The binder covered a largely hydrophobic surface on the NifU N-terminal domain-containing protein from Thermodesulfobacteriota, formed by two helical stretches and nearby loops. It was a 66-residue minibinder that met this surface with two helices of its own. None of these designs was made or tested, so every structure and binding effect here is a prediction.

Target sequence: MVSNEQNENMENNGGDTEEKPFSAKVLHHVIEPTHLGEMDKPDGHAVITGPCGDTDEFFVRIFSSRIREIRFRPAGCFFTIAACDAVATMAEGRTVREGLRITQEAVIEYLGGLPDDHKHCALLAANTLHKALKAYIVRGTVL

Starting binder: SEEERRREIAEIKRQMRKLRKRERRAEERLARRDISPRERRRTREQLRQVRMMLRYLRARLREAEA

Modelled complex:
């Protein structure tokens, strides 16, 4: 009952996204988000409202060039919550540079897929984290 | 195993309780007359999503309990 008995399931992954409206990972992050909230005196902060009208807000605390704490506040659908909490989970404990490398595609892959009309939720979440990290870098760096 | 199945059933029920609470809150917001068109649209989408998730979990629960 280990993964090697499930090889045939891997063969189906590429063609079956339309029959599964959401993955177990999406469900987990909708039901049990662990990074919801705000942060007092964050080291980096950003808010972006996307073309869809959804708004994401990220707060980061940086220590030794690592993302020590991360929080978010979303205004959007449940896929927006899942995308933001996924981004926060992926970024926590990583370096600022590694956080800046989190892409829309990486978020979608981490979540096991998103419906086509909700893939923008992953992009907005990633971009808002990037903006928060860039705000930190600008504060600490003078040209 | 039977213990893994029991844990799965308990987890599904916990998830369903949380989603039913969100469903109720969304229904209550939609019943209000003072929400904005944008908030109403967002809440309708959330309600559709939570109901889809509940249908999925009900099917999993039936399968796990069989």
């Amino acid at each position: 009952m280990v993964s090697n008995e499930q090889n045939e399931n891997m063969e189906n992954n590429g063609g079956d996204t339309e029959e599964k409206p959401f993955s177990a990972k999406v469900l987990h992050h909708v039901i049990e988000p662990t990074h919801l909230g705000e942060m007092d005196k964050p080291d980096g902060h950003a808010v972006i409202t996307g073309p869809c009208g959804d708004t994401d807000e990220f707060f980061v605390r940086i220590f030794s060039s690592r993302i020590r704490e991360i929080r978010f506040r979303p205004a959007g659908c449940f896929f927006t919550i899942a995308a933001c909490d996924a981004v926060a989970t992926m970024a926590e404990g990583r370096t600022v540079r590694e956080g800046l490398r989190i892409t829309q595609e990486a978020v979608i892959e981490y979540l096991g897929g998103l419906p086509d009309d909700h893939k923008h939720c992953a992009l907005l979440a990633a971009n808002t984290l990037h903006k928060a990290l860039k705000a930190y870098i600008v504060r600490g760096t003078v040209l | 195993s039977e213990e893994e199945r029991r844990r799965e059933i308990a987890e599904i029920k916990r998830q369903m309780r949380k989603l039913r609470k969100r469903e109720r809150r969304a229904e209550e917001r939609l019943a209000r007359r003072d929400i904005s068109p944008r908030e109403r649209r967002r809440t309708r989408e959330q309600l559709r999503q939570v109901r889809m998730m509940l249908r999925y979990l009900r099917a999993r629960l039936r399968e796990a309990e069989a």

Initially, the binder's first helix lay against target V30, I31 and E32. Its second ran from target A75 through F79, past H118, and on to P21, F22 and L27. Each step was applied to, and compared with, the running best.

The first step was R42→K, where the second helix's arginine rested on target A75 and G76. Predicted affinity fell, so the starting design stayed. The variant could not be placed reliably on the target. Lysine keeps the charge, so positive charge alone was apparently not what this site needed.

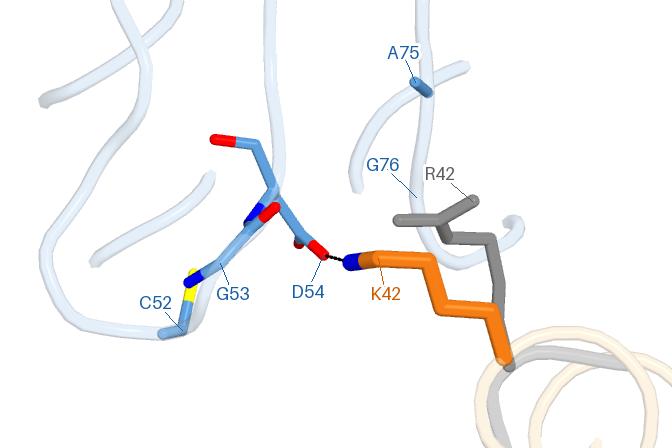
R42→K near target G53, A75 and G76, with the old side chain gray, the new one orange and target residues blue. Each close-up shows one of several predicted models, with close polar atoms joined by dashes; the text follows the consensus of the predictions, so the two can differ.

Next came L19→Q, at a first-helix leucine touching target I31. In silico it looked like a major downgrade and was dropped. No trustworthy binding mode emerged, plausibly because a polar amide is a poor partner for isoleucine.

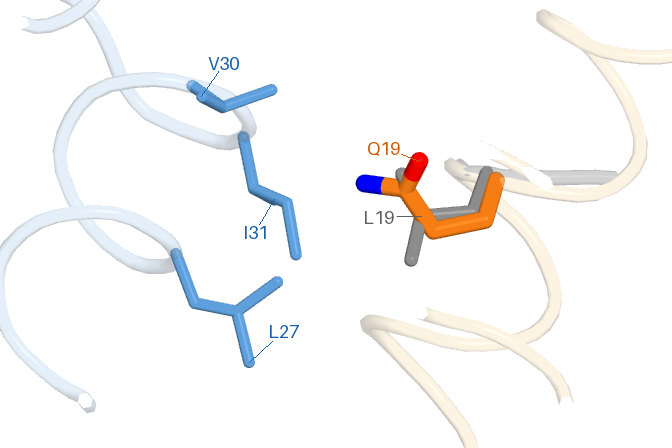
L19→Q overlaid on the earlier pose, with target L27, V30 and I31.

R22→F and Q46→R went in together. Binder R22 had hydrogen-bonded to the backbone of target V30 and I31, Q46 to that of G76, and both touched F78. The pair made predicted binding stronger and became the running best. The binder's new F22 gave up the hydrogen bonds but stayed against F78, while R46 kept glutamine's contacts and added C77. Aromatic packing and longer reach could both have helped, but neither swap was tried alone.

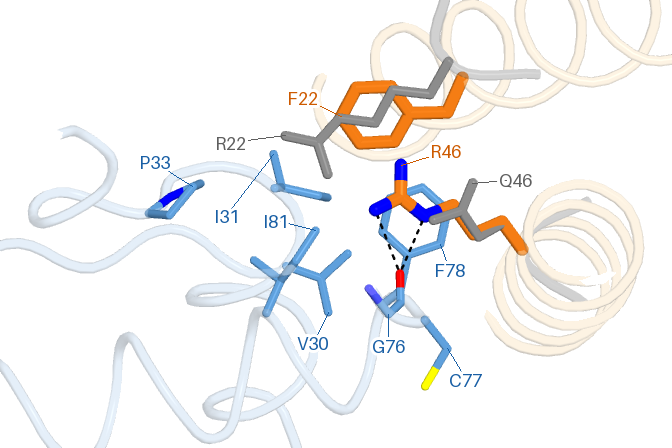
R22→F and Q46→R among target V30, I31, G76, C77 and F78.

L19→I revisited the leucine beside target I31. With it introduced, binding was expected to weaken sharply, so leucine stayed. The placement was again uncertain. Since both glutamine and an equally greasy isomer fared badly, leucine's shape, or its greater comfort in a helix, probably mattered.

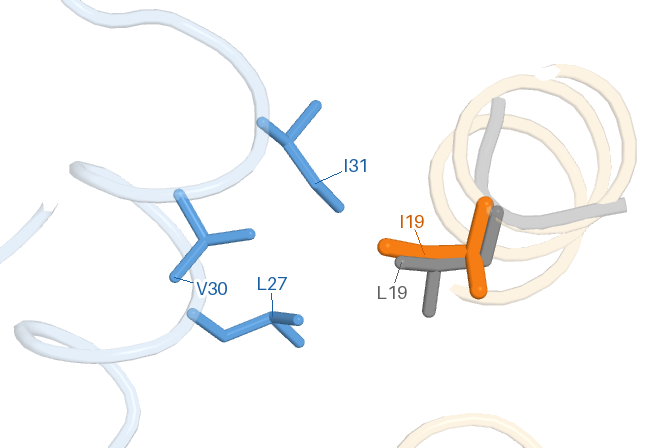
L19→I superimposed on the earlier pose, beside target L27, V30 and I31.

R41→N was paired with Q49→M. R41 only grazed target C52, whereas Q49 lay against C77, F78 and F79 and hydrogen-bonded to H118 and the F78 backbone. The variant showed a large loss of predicted affinity and was discarded. N41 made no lasting contact, and M49 kept the packing without the hydrogen bonds. Elsewhere, binder F22 reached target I31, and binder E11 approached the like-charged E32. The lost hydrogen bonds are my main suspect, though the swaps weren't separated.

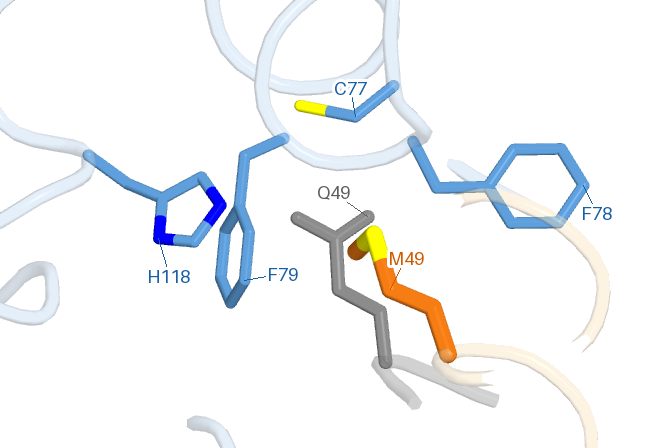
Q49→M with target C77, F78, F79 and H118.

Q15→L and R41→L replaced a glutamine on target I31 and the arginine skimming C52. Computationally, this was a steep downgrade, and neither was kept. The binder shifted, L15 touched target H28 as well as I31, and L41 had no steady partner. Binder E11, V50 and Y56 also gained contacts, so the contact changes offer little explanation.

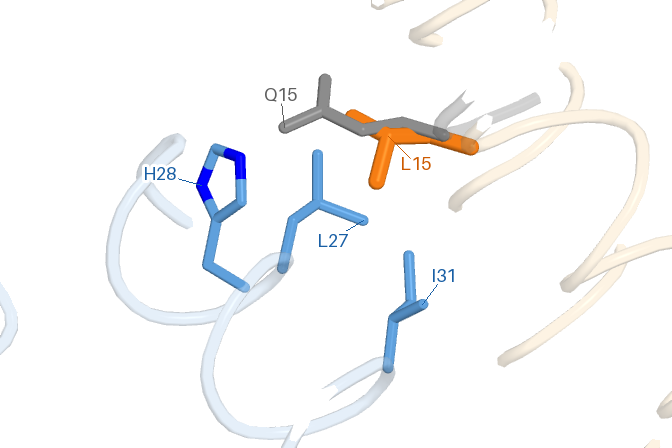
Q15→L next to target L27, H28 and I31.

Then came R14→N and V50→I. R14 formed a salt bridge with target E32, and V50 just brushed F78. Together they made modelled binding much weaker and were set aside. I50 now rested against F78, but N14 lost touch with the target. Losing the salt bridge may have outweighed the extra packing, or the bulkier isoleucine may itself have been a liability.

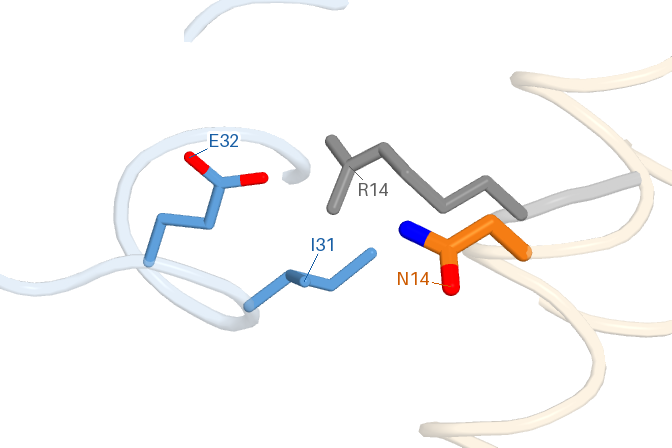
R14→N near target I31 and E32.

R46→Y swapped out the arginine that hydrogen-bonded to the target's G76 backbone and lay along C77 and F78. With tyrosine there, binding was predicted to weaken greatly, so arginine remained. The complex had no dependable arrangement. Glutamine and arginine had both reached that backbone with flexible side chains, which a stiff ring probably couldn't imitate.

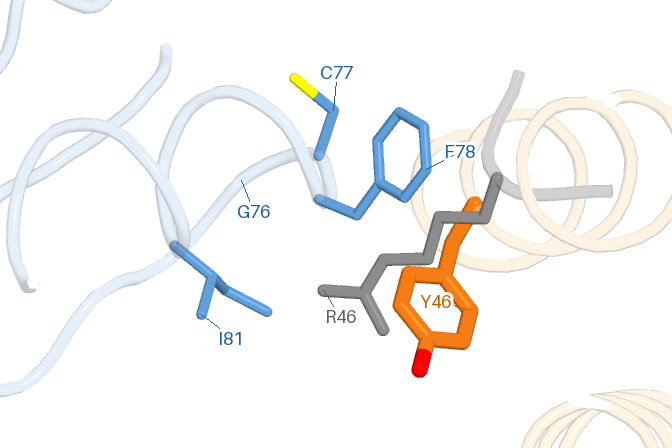
R46→Y with target G76, C77, F78 and I81.

K18→F and M53→Y changed a lysine on target I31 and a methionine nestled against target F22, L27 and V30. Predicted affinity dropped heavily, and the running best stood. With no reliable structure and a new ring on each helix, I couldn't assign the blame.

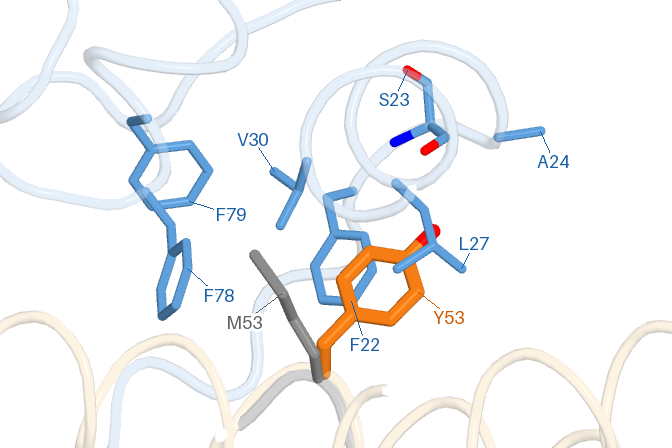
M53→Y mapped onto the earlier pose, among target F22, L27, V30 and F78.

M53→F changed only that methionine, facing target F22, L27 and V30. It looked like an upgrade in silico and was carried forward. The binder moved, and F53 kept those partners while adding target F78. A nonpolar ring likely filled this aromatic and aliphatic hollow better than methionine had.

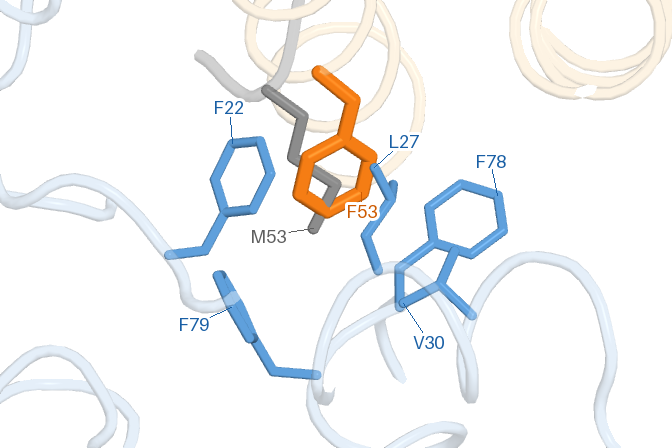
M53→F surrounded by target F22, L27, V30, F78 and F79.

F22→V altered the binder's first-helix phenylalanine, which leaned on target F78. It made predicted binding far weaker and was not retained. Valine still touched F78, but the binder shifted and R46 lost target C77, although K18 gained a salt bridge to target E32 and F53 reached F79. A short, branched side chain probably couldn't support the interface as the ring had.

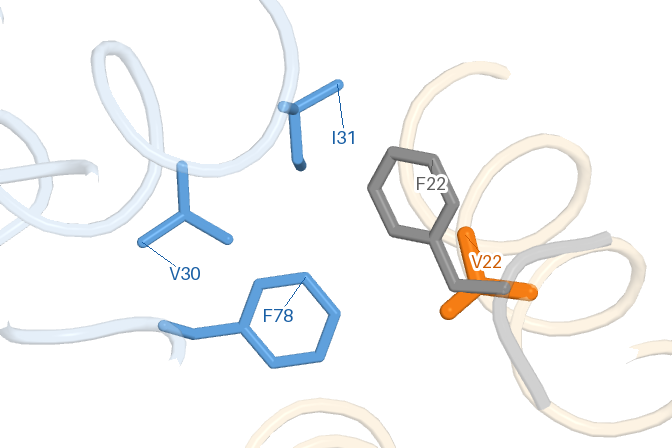
F22→V in the binder, facing target V30, I31 and F78.

F53→G and Y56→K replaced the ring in the hollow and a tyrosine lying on target F22. Once these were introduced, binding was expected to fall steeply, so both rings stayed. No convincing complex formed in the prediction. Glycine would empty the hollow and loosen the helix, while lysine would put charge beside a phenylalanine. Either could have contributed.

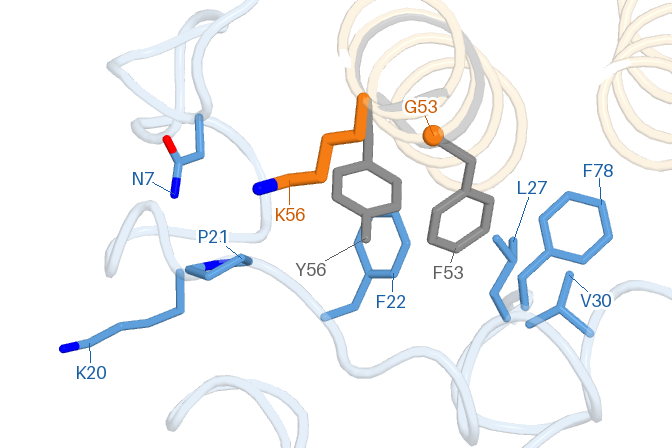
F53→G and Y56→K laid over the earlier pose, near target P21, F22, L27 and F78.

R42→I returned to the arginine over target A75 and G76. The variant gained predicted affinity and became the running best. I42 touched only G76, but the binder resettled, with K18 forming a salt bridge to target E32 and F53 reaching F79. A compact, uncharged side chain may have sat more easily against the glycine, letting the rest fit better.

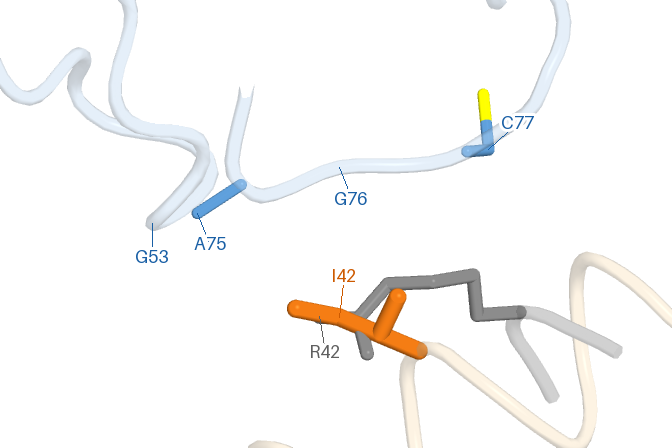
R42→I beside target G53, A75, G76 and C77.

R48→S came with Q49→N. R48 had no consistent target partner, while Q49 contacted C77 through F79 and hydrogen-bonded to H118 and the F78 backbone. The calculation pointed to a severe downgrade, and the pair was dropped. The binder's position was unresolved. Given its contacts, Q49 seemed the likelier source of the loss.

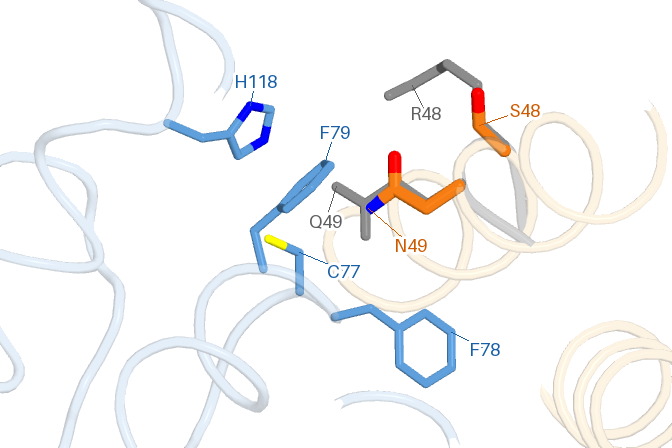
R48→S and Q49→N overlaid on the earlier pose, with target C77, F78, F79 and H118.

Q49→N was then tried alone, at the same glutamine linking target F78 and H118. It made computed binding much weaker, so glutamine stayed. Again there was no reliable placement, so this swap sufficed without R48→S. Asparagine has the amide but less reach, and methionine had length but no amide, suggesting that the site needed both.

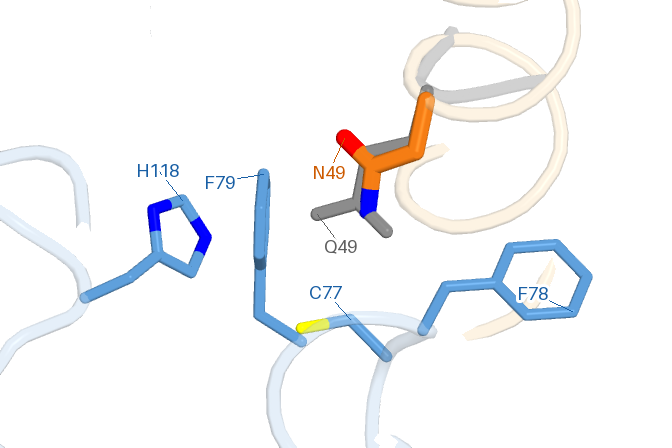
Q49→N set on the earlier pose, beside target C77, F78, F79 and H118.

F53→Y added a hydroxyl to the ring touching target F22, L27, V30, F78 and F79. With that addition, binding was predicted to weaken drastically, and phenylalanine was kept. The binder shifted, and Y53 lay against target P21, F22 and L27, away from V30, F78 and F79. Binder Q15 and L19 picked up contacts, but M52 and Y56 came off target F22. The hollow probably had neither room nor a partner for the hydroxyl, which also fits the earlier M53→Y pairing.

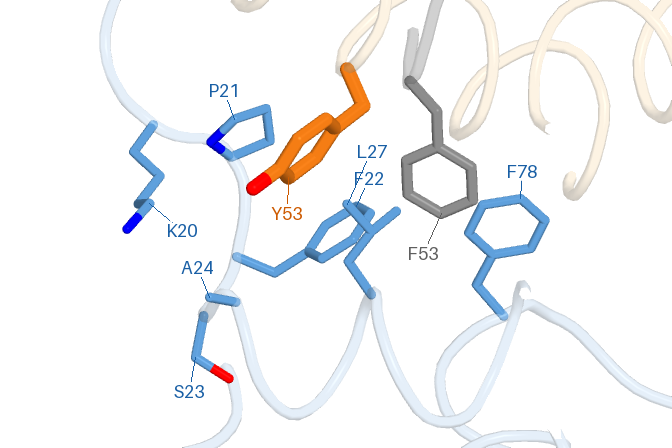
F53→Y among target P21, F22, L27 and F78.

I42→K replaced the isoleucine sitting on target G76. The result was a large predicted affinity loss, so isoleucine remained. In a shifted pose, K42 left G76 for a salt bridge with target D54, and binder Y56 reached L27. Lysine had now trailed both arginine and isoleucine, suggesting that covering G76 was worth more than this charge pair.

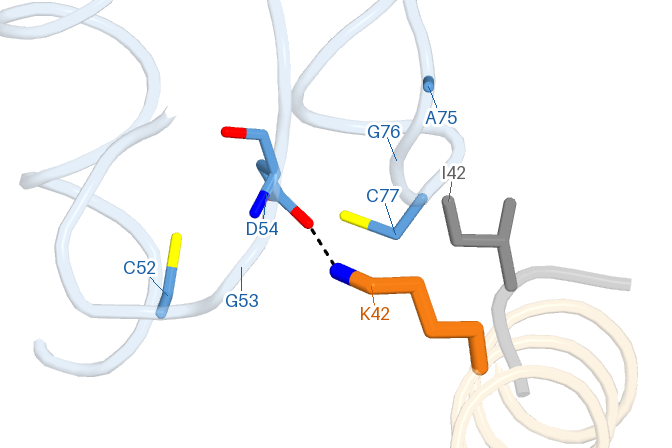
I42→K near target G53, D54, A75 and G76.

R25→E reversed the charge of a first-helix residue with no steady target contact. In silico it looked like a wash, and the running best was unchanged. E25 also stayed clear of the target. The binder moved, trading K18's salt bridge with target E32 for one between binder R41 and target D54, changes that may have roughly cancelled.

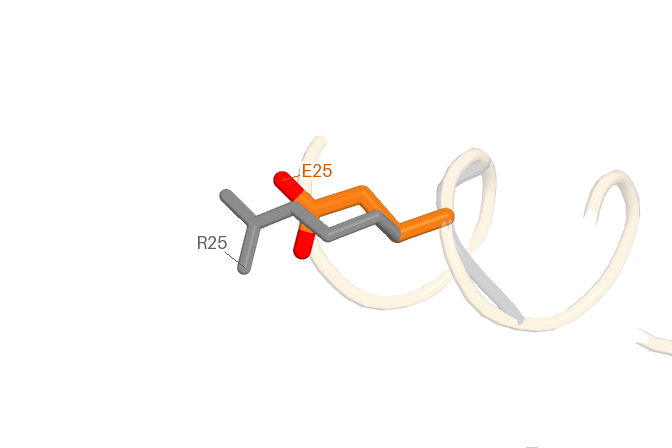
R25→E with the old binder laid onto the new pose and no target residue near enough to draw.

The best design overall carried R22→F, R42→I, Q46→R and M53→F. Its predicted binding was far better than the starting design's, and its interface was modelled with confidence.

Final binder: SEEERRREIAEIKRQMRKLRKFERRAEERLARRDISPRERRITRERLRQVRMFLRYLRARLREAEA

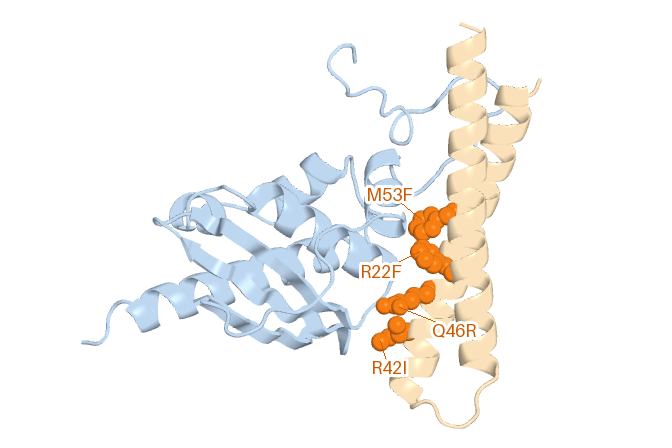
The whole final complex, with the target pale blue, the binder pale orange and the changed side chains as orange spheres.

For this target, the predictions favored a hydrophobic core around F78. That meant phenylalanine at binder position 53, in the hollow lined by target F22, L27, V30, F78 and F79, with binder M52, Y56 and L57 alongside. On the first helix, it meant phenylalanine at 22 against target V30, I31 and F78, and leucine at 19 against I31.

Beside that core, the models preferred polar side chains with enough reach: glutamine at binder 49 for target H118 and the F78 backbone, and a flexible donor such as arginine at 46 for the G76 backbone. Isoleucine did best of those tried at 42, over G76. Binder R14 and K18 paired with target E32, although neither was varied alone.

The predictions argued against tyrosine at binder 46 or 53, lysine at 42, valine at 22, and even the conservative-looking L19→I and Q49→N. An added contact or salt bridge was no guarantee of better predicted binding, particularly when it came with the loss of existing packing or hydrogen bonds.